A tryptophan lay on one of the target's strands, beside a leucine and an aspartate, at the site covered by a 91-residue minibinder. The target was an ATP-binding protein from Streptomycetaceae, or possibly one domain of it. All structures and changes in binding came from a prediction model, and none were measured in the lab.

Target sequence: MHRVHDTADSHRAVTRAPRRGAAFDGEPGMIADARRLAREFLAQVQGEYGVPVSVRLLGDTQLVVSELVTNARKYAPGPCLVDLELLTDAVEITVWDSESALPIARAAEPGRIGQHGIEIVLALCEGFDVRREPLGKRIKVRLALTDGLR

Starting binder: MKKKILIKIALLLYILLSFGAFSSEEVYQLFLFAFRILQRFEDGKMPKIKYIEYIYSDGKLYIKVVADANSDDDKEALKDLEEIIKEFEKR

A model of the two together, with the target as the first chain:
């Protein structure tokens, strides 16, 4: 779907691309709420920009958000922040939490069974960036708006 | 108690600024908004907030609060909260 990133949608943007986010503080149902946030964001992208959102992009975005928020809940005290932004050719997902340990080191641990959250994210994304912050870490994931056949 | 909440809000706004989610002016206005809410509920009776969501749509910033409202006191508090949110959104 190479037409997704064309200039055809430039007139729908006024001052900022669609952006949506929330702070979650360990409440029951926060994973479901984070997935809903992702669904609502993509509905906004389609409605405001007329960008087709494939079933795959809808699923992948929710899955990435779910995996990142699950990791934050498991390993980080206090709140986490989830931010979704439409870029030219991608959806960018940013999750902050208060745990400074890097997720890639844990995902590489041998003998781990049943938990593959960061490995799933890495398999789906076209961009993955982790940055330590003074009070935690920031994980930034880019998912292509269109996917080529593989 | 209230100071701890304000510090957490300032931290979260600082982090959102570093994401590029908000401008410095928006962070300042959101902090004043948070302070206004804490003043309104200084005596307690804040509704149980599950989470707060921000939405940029068509160049404007909107705030959505998801909360439990099980008592008449909760419903009245949510009314007041909605009024404060509407005041912020008119800016």
């Amino acid at each position: 779907m190479h037409r997704v990133h064309d200039t055809a949608d430039s007139h729908r943007a006024v001052t900022r691309a669609p952006r949506r986010g929330a702070a979650f503080d360990g409440e029951p149902g926060m994973i479901a709420d984070a997935r809903r946030l992702a669904r609502e964001f993509l509905a906004q992208v389609q409605g405001e920009y007329g960008v087709p959102v494939s079933v795959r992009l809808l699923g992948d975005t929710q899955l990435v958000v779910s995996e990142l928020v699950t990791n934050a809940r498991k390993y980080a005290p206090g709140p986490c922040l989830v931010d979704l932004e439409l870029l030219t050719d991608a959806v960018e997902i940013t999750v902050w939490d208060s745990e400074s340990a890097l997720p890639i080191a844990r995902a590489a641990e041998p003998g781990r069974i049943g938990q593959h959250g960061i490995e799933i994210v890495l398999a789906l994304c076209e961009g993955f960036d982790v940055r330590r912050e003074p009070l935690g870490k920031r994980i930034k994931v880019r998912l292509a708006l269109t996917d080529g056949l593989r | 108690m209230k100071k701890k909440i304000l510090i957490k809000i300032a931290l979260l706004l600082y982090i959102l600024l570093s994401f590029g989610a908000f401008s410095s002016e928006e962070v300042y206005q959101l902090f004043l908004f948070a302070f206004r809410i804490l003043q309104r509920f200084e005596d307690g009776k804040m509704p149980k907030i599950k989470y707060i969501e921000y939405i940029y749509s068509d160049g404007k910033l909107y705030i959505k609060v998801v909360a439990d409202a099980n008592s008449d006191d909760d419903k009245e508090a949510l009314k007041d909260l909605e009024e404060i949110i509407k005041e912020f959104e008119k800016r």

The binder's first helix rested against target P79, L81, W96 and L135, while its first strand paired with the target's backbone at R19 and G21. This design was the first running best.

## Step 1: D58K and K64W

Binder loop residue D58 grazed target R12, V14 and E48, and K64, on the second strand, formed a salt bridge with target E40. With D58K and K64W, the design came out far behind in the prediction. K58 only brushed target Y49, W64 found no lasting partner, and the binder shifted. Losing the salt bridge may have contributed.

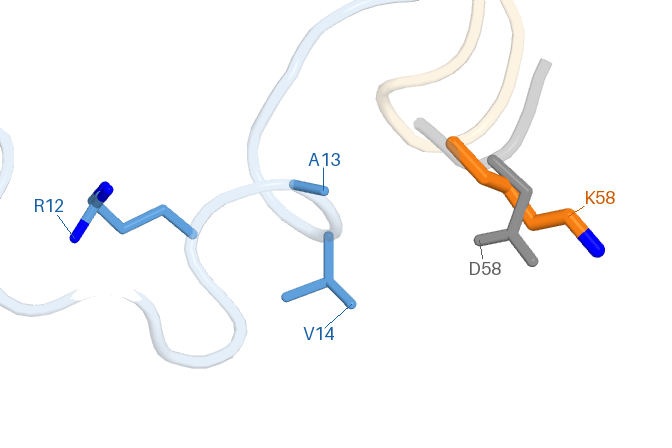
D58K near target R12, A13 and V14, with the old side chain gray, the new one orange and target residues blue. Dashes in these pictures mark polar contacts in a single prediction; the discussion ignores those that don't recur across predictions.

## Step 2: E53D and Y54K

On the binder's first strand, E53 formed a salt bridge with target R20 and touched A22 and L37, while Y54 paired with target G21 and hydrogen-bonded to D83. E53D and Y54K made binding far less likely, by the model. The binder could not be placed reliably, so shortening the acid and losing the ring were only possible causes.

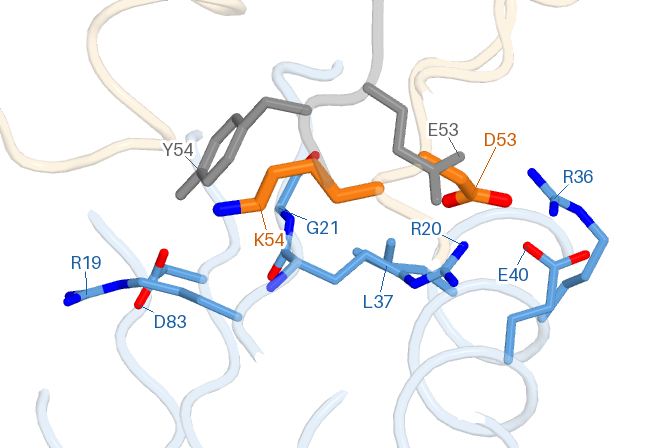
E53D and Y54K laid onto the earlier pose, near target R20, G21 and D83.

## Step 3: I15F and S57E

I15F enlarged a first-helix residue that lay against target L81 and W96, and S57E replaced a strand serine hydrogen-bonded to target E48. The pair fell far behind in the prediction. F15 kept only target L81, and E57 put one acid beside another, target E48. Poor fit of the ring, charge repulsion or both were plausible reasons.

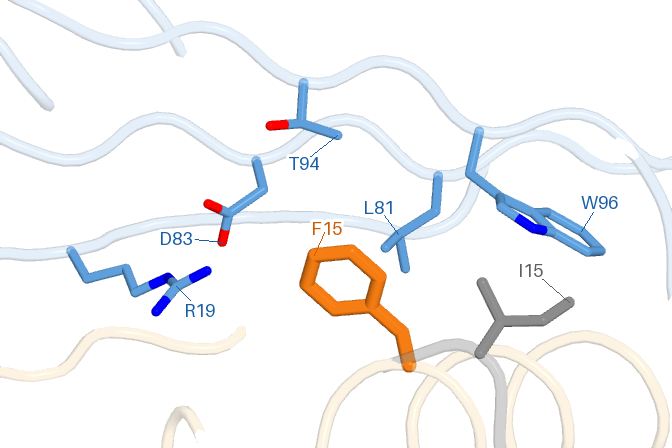
I15F among target L81, D83, T94 and W96.

## Step 4: I55Q and S57K

Binder I55 leaned on target R20, and S57 bonded to target E48. The strand substitutions I55Q and S57K left the design less likely to bind, by the model. Q55 still touched target R20 and K57 gained a salt bridge with target E48, but binder E53 lost its own bridge to R20, perhaps offsetting that gain.

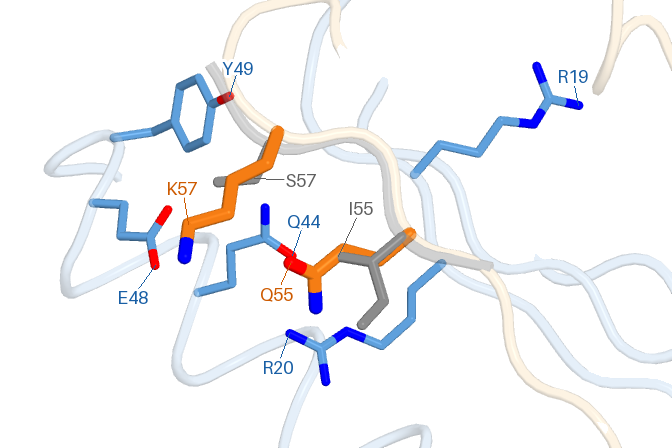
I55Q and S57K near target R20, Q44 and E48.

## Step 5: L11F, S18D and E53F

In the binder's first helix, L11 touched target L135 and S18 skimmed target R138; on the strand, E53 bridged to target R20. L11F, S18D and E53F together came out far behind in the prediction. No dependable arrangement of the complex emerged, leaving no contacts to show which substitution mattered.

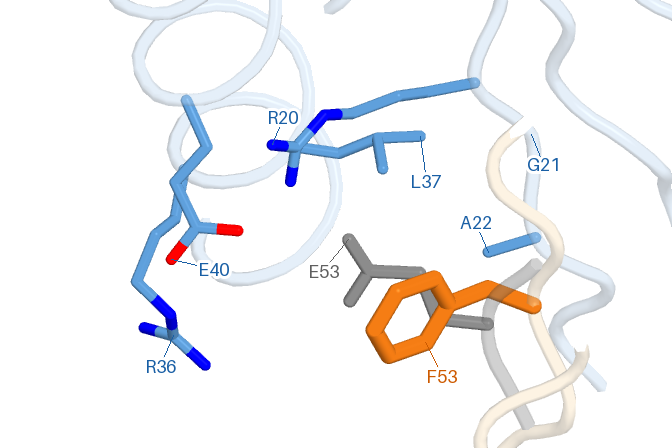
E53F with target R20, A22, R36, L37 and E40.

## Step 6: L12F, Y54A and Y56L

L12F changed a helix residue touching target P79 and L81. Y54A and Y56L replaced strand tyrosines hydrogen-bonded to target D83 and R16, respectively. By the model, this variant was far less likely to bind. The backbone pairing survived, but both tyrosine hydrogen bonds vanished and F12 met target A23 instead. Strand pairing alone was apparently not enough to preserve the interface.

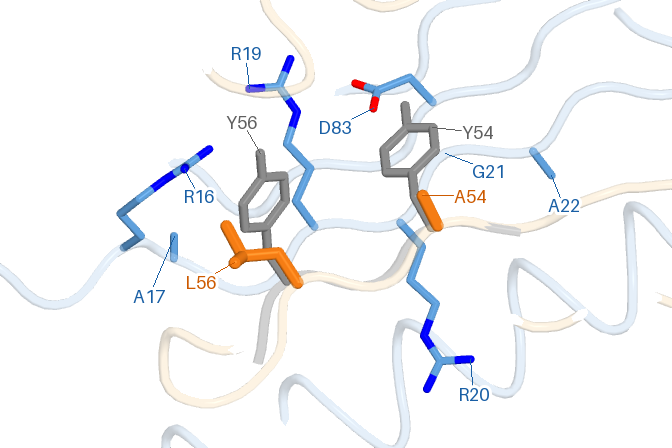
Y56L and Y54A beside target R16, R19, G21 and D83.

## Step 7: S18Q, A21K and Y54F

Binder S18 lay at the edge of target R138, loop residue A21 touched target R19, and Y54 bonded to target D83. S18Q, A21K and Y54F put the design behind in the prediction. K21 formed salt bridges with target E85 and E92 but sat near the positive R19 and K140, and the binder moved. F54 lacked the hydroxyl to bond with target D83, which may have been part of the cost.

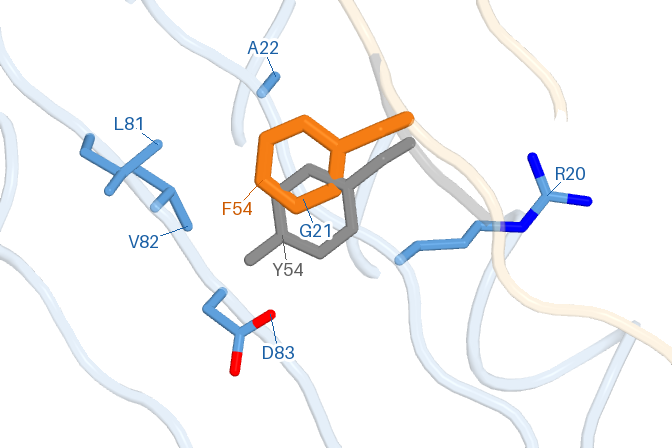
Y54F near target R20, G21 and D83.

## Step 8: F19D and A21S

At the end of the binder's first helix, F19 covered target L81, D83, T94, W96 and R138, while A21 met target R19. With F19D and A21S, binding was less likely, by the model. D19 formed salt bridges with target R19 and R138, and S21 hydrogen-bonded to that same R19. These polar links probably did not repay the loss of broad aromatic packing.

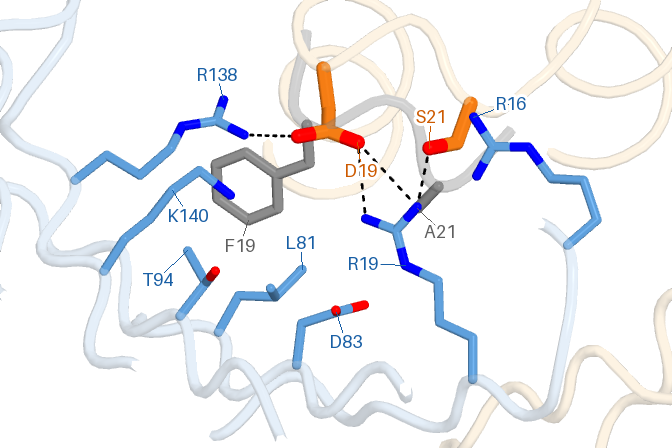
F19D and A21S among target R19, L81, D83 and R138.

## Step 9: E26Q and I55M

E26, on the binder's second helix, had a salt bridge with target R16, and binder I55 touched target R20. E26Q and I55M landed far behind in the prediction. M55 reached target Q44 as well as R20, but Q26 held nothing, and binder L12 and L16 came off target L81. The lost bridge and helix packing likely outweighed the added contact.

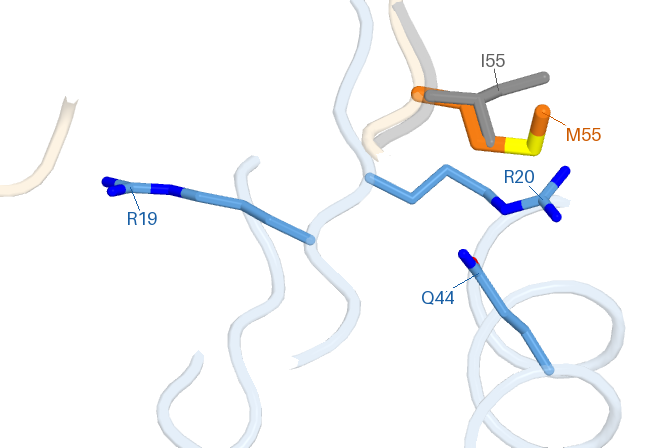
I55M beside target R19, R20 and Q44.

## Step 10: K8M, Y51R and I55E

Binder K8, in the first helix, had no regular partner; on the strand, Y51 lay against target F24 and D33, and I55 against target R20. K8M, Y51R and I55E came out ahead in the prediction, and all three were carried into the new running best.

M8 settled among target A23, F24, D25 and P79. R51 kept its neighbors and added a salt bridge with target D33, while E55 hydrogen-bonded to target Q44, although each lay near a like charge (target R36 and E48, respectively). The binder shifted, bringing its K4 to target E27 and its K4 and I7 to target P79, while giving up some packing at target L81 and W96. A flexible nonpolar side chain and better charge pairing both plausibly helped, but their effects were not separated.

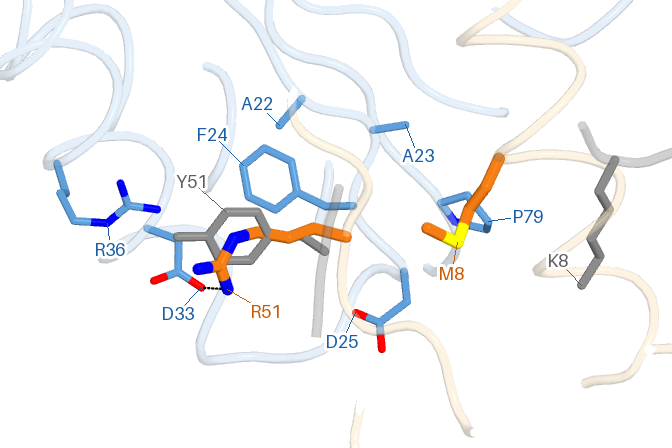
Y51R and K8M with target F24, D25, D33, R36 and P79.

## Step 11: I52V and E55G

On the binder strand, I52 paired with the backbone of target A23, and E55 contacted target R20 and Q44. I52V and E55G made the design far less likely to bind than the running best, by the model. V52 kept the pairing, but G55 hardly reached the target, and binder K4 lost its bridge to target E27. Glycine may have loosened the strand as well as removing side-chain contacts.

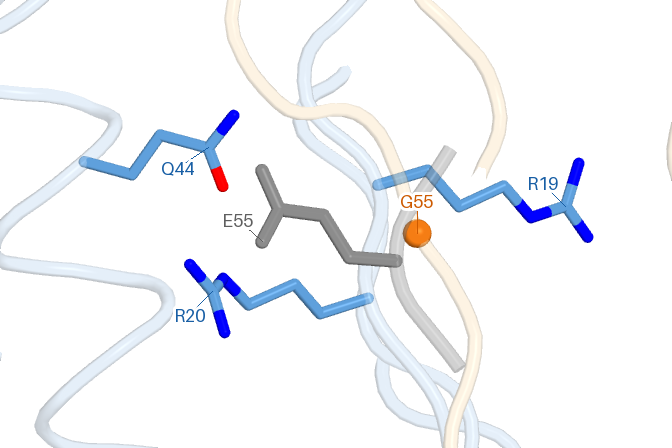
E55G near target R19, R20 and Q44.

## Step 12: L12V and Y54P

Binder L12 now only grazed target A23 and L81, whereas Y54 lay along target R20, G21 and A22, bonding to G21 and D83. The prediction put L12V with Y54P far behind and gave no trustworthy placement. Proline has no backbone amide hydrogen and fits strands poorly, so disrupted pairing was a likely cause.

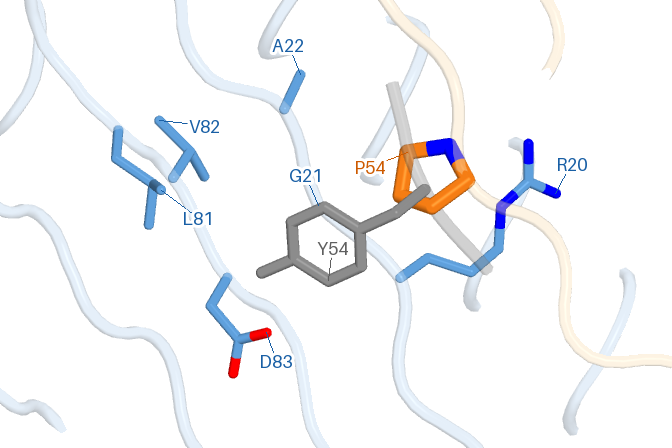
Y54P laid onto the earlier pose, beside target R20, G21, A22 and D83.

## Step 13: I52N and E53D

I52N replaced the strand residue paired with target A23, and E53D shortened an acid that now touched target A22 and bridged to R36. Binding became far less likely, by the model, and the binder's position was uncertain. Asparagine and aspartate both favor strands less than the residues they replaced, which may have weakened the pairing edge.

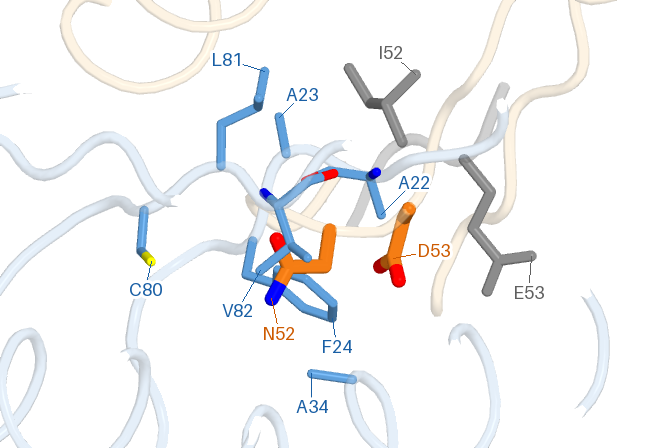
E53D and I52N laid onto the earlier pose, near target A22, A23 and F24.

## Step 14: M8Y, Y56W and G59Y

Binder M8 sat among target A23, F24, D25 and P79, Y56 paired with target R19, and loop residue G59 had no consistent contact. M8Y, Y56W and G59Y came out far behind in the prediction. W56 added packing against target R19 and Y59 reached target R16, but Y8 lost the methionine's contacts. The rigid ring possibly could not fit where the flexible chain had.

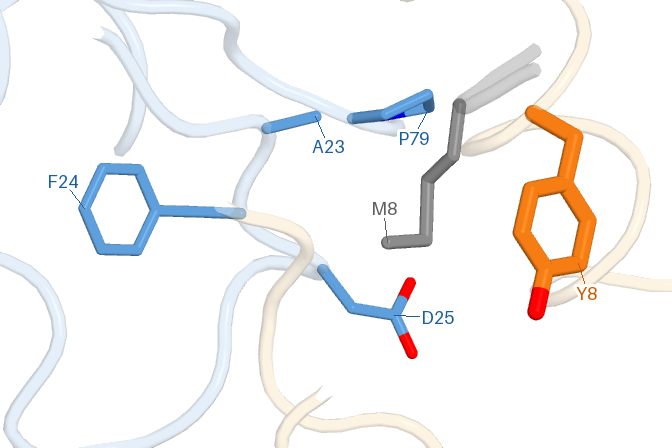
M8Y with target A23, F24, D25 and P79.

## Step 15: K3R and I15H

In the binder's first helix, K3 made no lasting contact, and I15 touched target L81 and D83. With K3R and I15H, the design was more likely to bind, by the model, and became the running best. R3 hydrogen-bonded to the backbone of target A101 and lay against P103. H15 kept the isoleucine's neighbors, added target T94 and hydrogen-bonded to D83, while binder Y14 gained target L135. Histidine seemed to suit a patch mixing nonpolar and acidic groups, though either substitution could have supplied the gain.

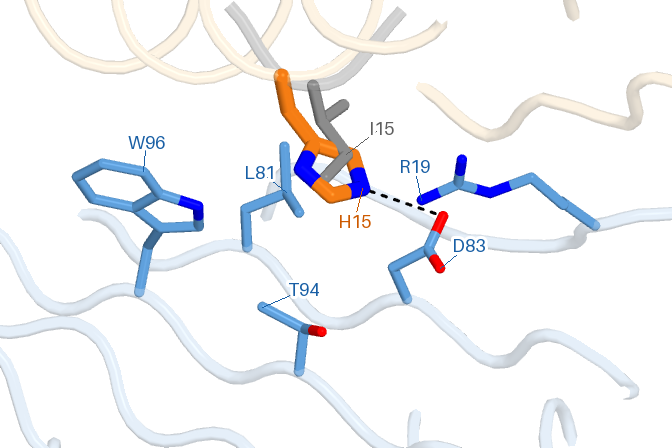
I15H among target L81, D83, T94 and W96.

## Step 16: I49V and R91N

I49V and R91N changed two binder loop residues, the first just brushing target D25 and the second without a stable partner. The variant came out about level in the prediction and was not kept. Contacts at both positions were unchanged, as might be expected outside the main interface.

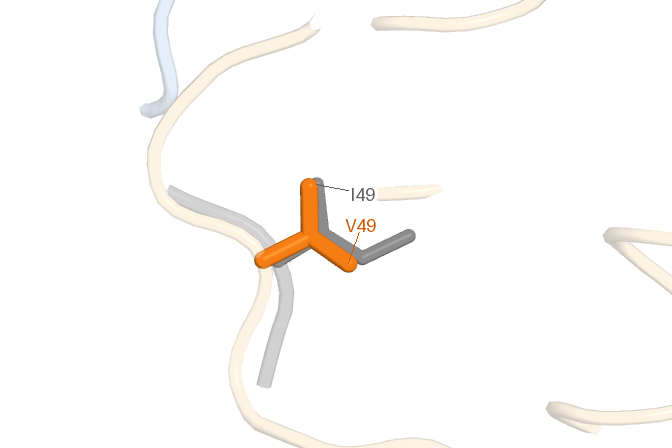
I49V, with no target residue near enough to be drawn.

## The resulting design

The best design came from step 15 and carried K3R, K8M, I15H, Y51R and I55E. By the model, it was far more likely to bind than the start, and its interface was predicted with confidence.

Final binder: MKRKILIMIALLLYHLLSFGAFSSEEVYQLFLFAFRILQRFEDGKMPKIKRIEYEYSDGKLYIKVVADANSDDDKEALKDLEEIIKEFEKR

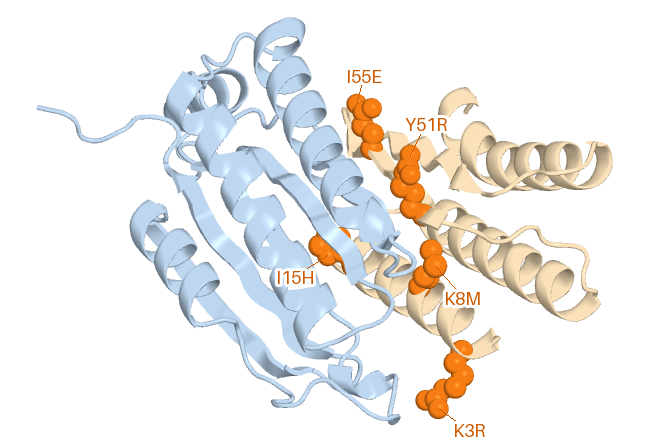
The whole final complex, with the target pale blue, the binder pale orange and side chains that differ from the start as orange spheres.

## What the predictions favored

The predictions favored a binder strand, positions 50 to 56, paired with the backbone of target D25, A23, G21 and R19. Its preferred side chains were arginine at 51 facing target D33, glutamate at 53 over target A22, tyrosine at 54 bonding to target D83, and glutamate at 55 reaching target Q44.

On the binder helix, they favored positive residues at 3 and 4 for the target's A101 backbone and E27, and nonpolar residues at 7, 8 and 11 around target P79, with flexible methionine at 8 and L11 reaching target W96. Histidine at 15 offered both packing and a hydrogen bond to target D83, and phenylalanine remained at 19.

Because substitutions came in groups, the warnings were inferences. Every variant that altered binder E53 or Y54 fell behind, as did those with glycine or proline in the pairing strand, tyrosine at 8, phenylalanine at 15 or either charge at 57. The predictions also did not favor new salt bridges that came at the expense of existing packing and hydrogen bonds.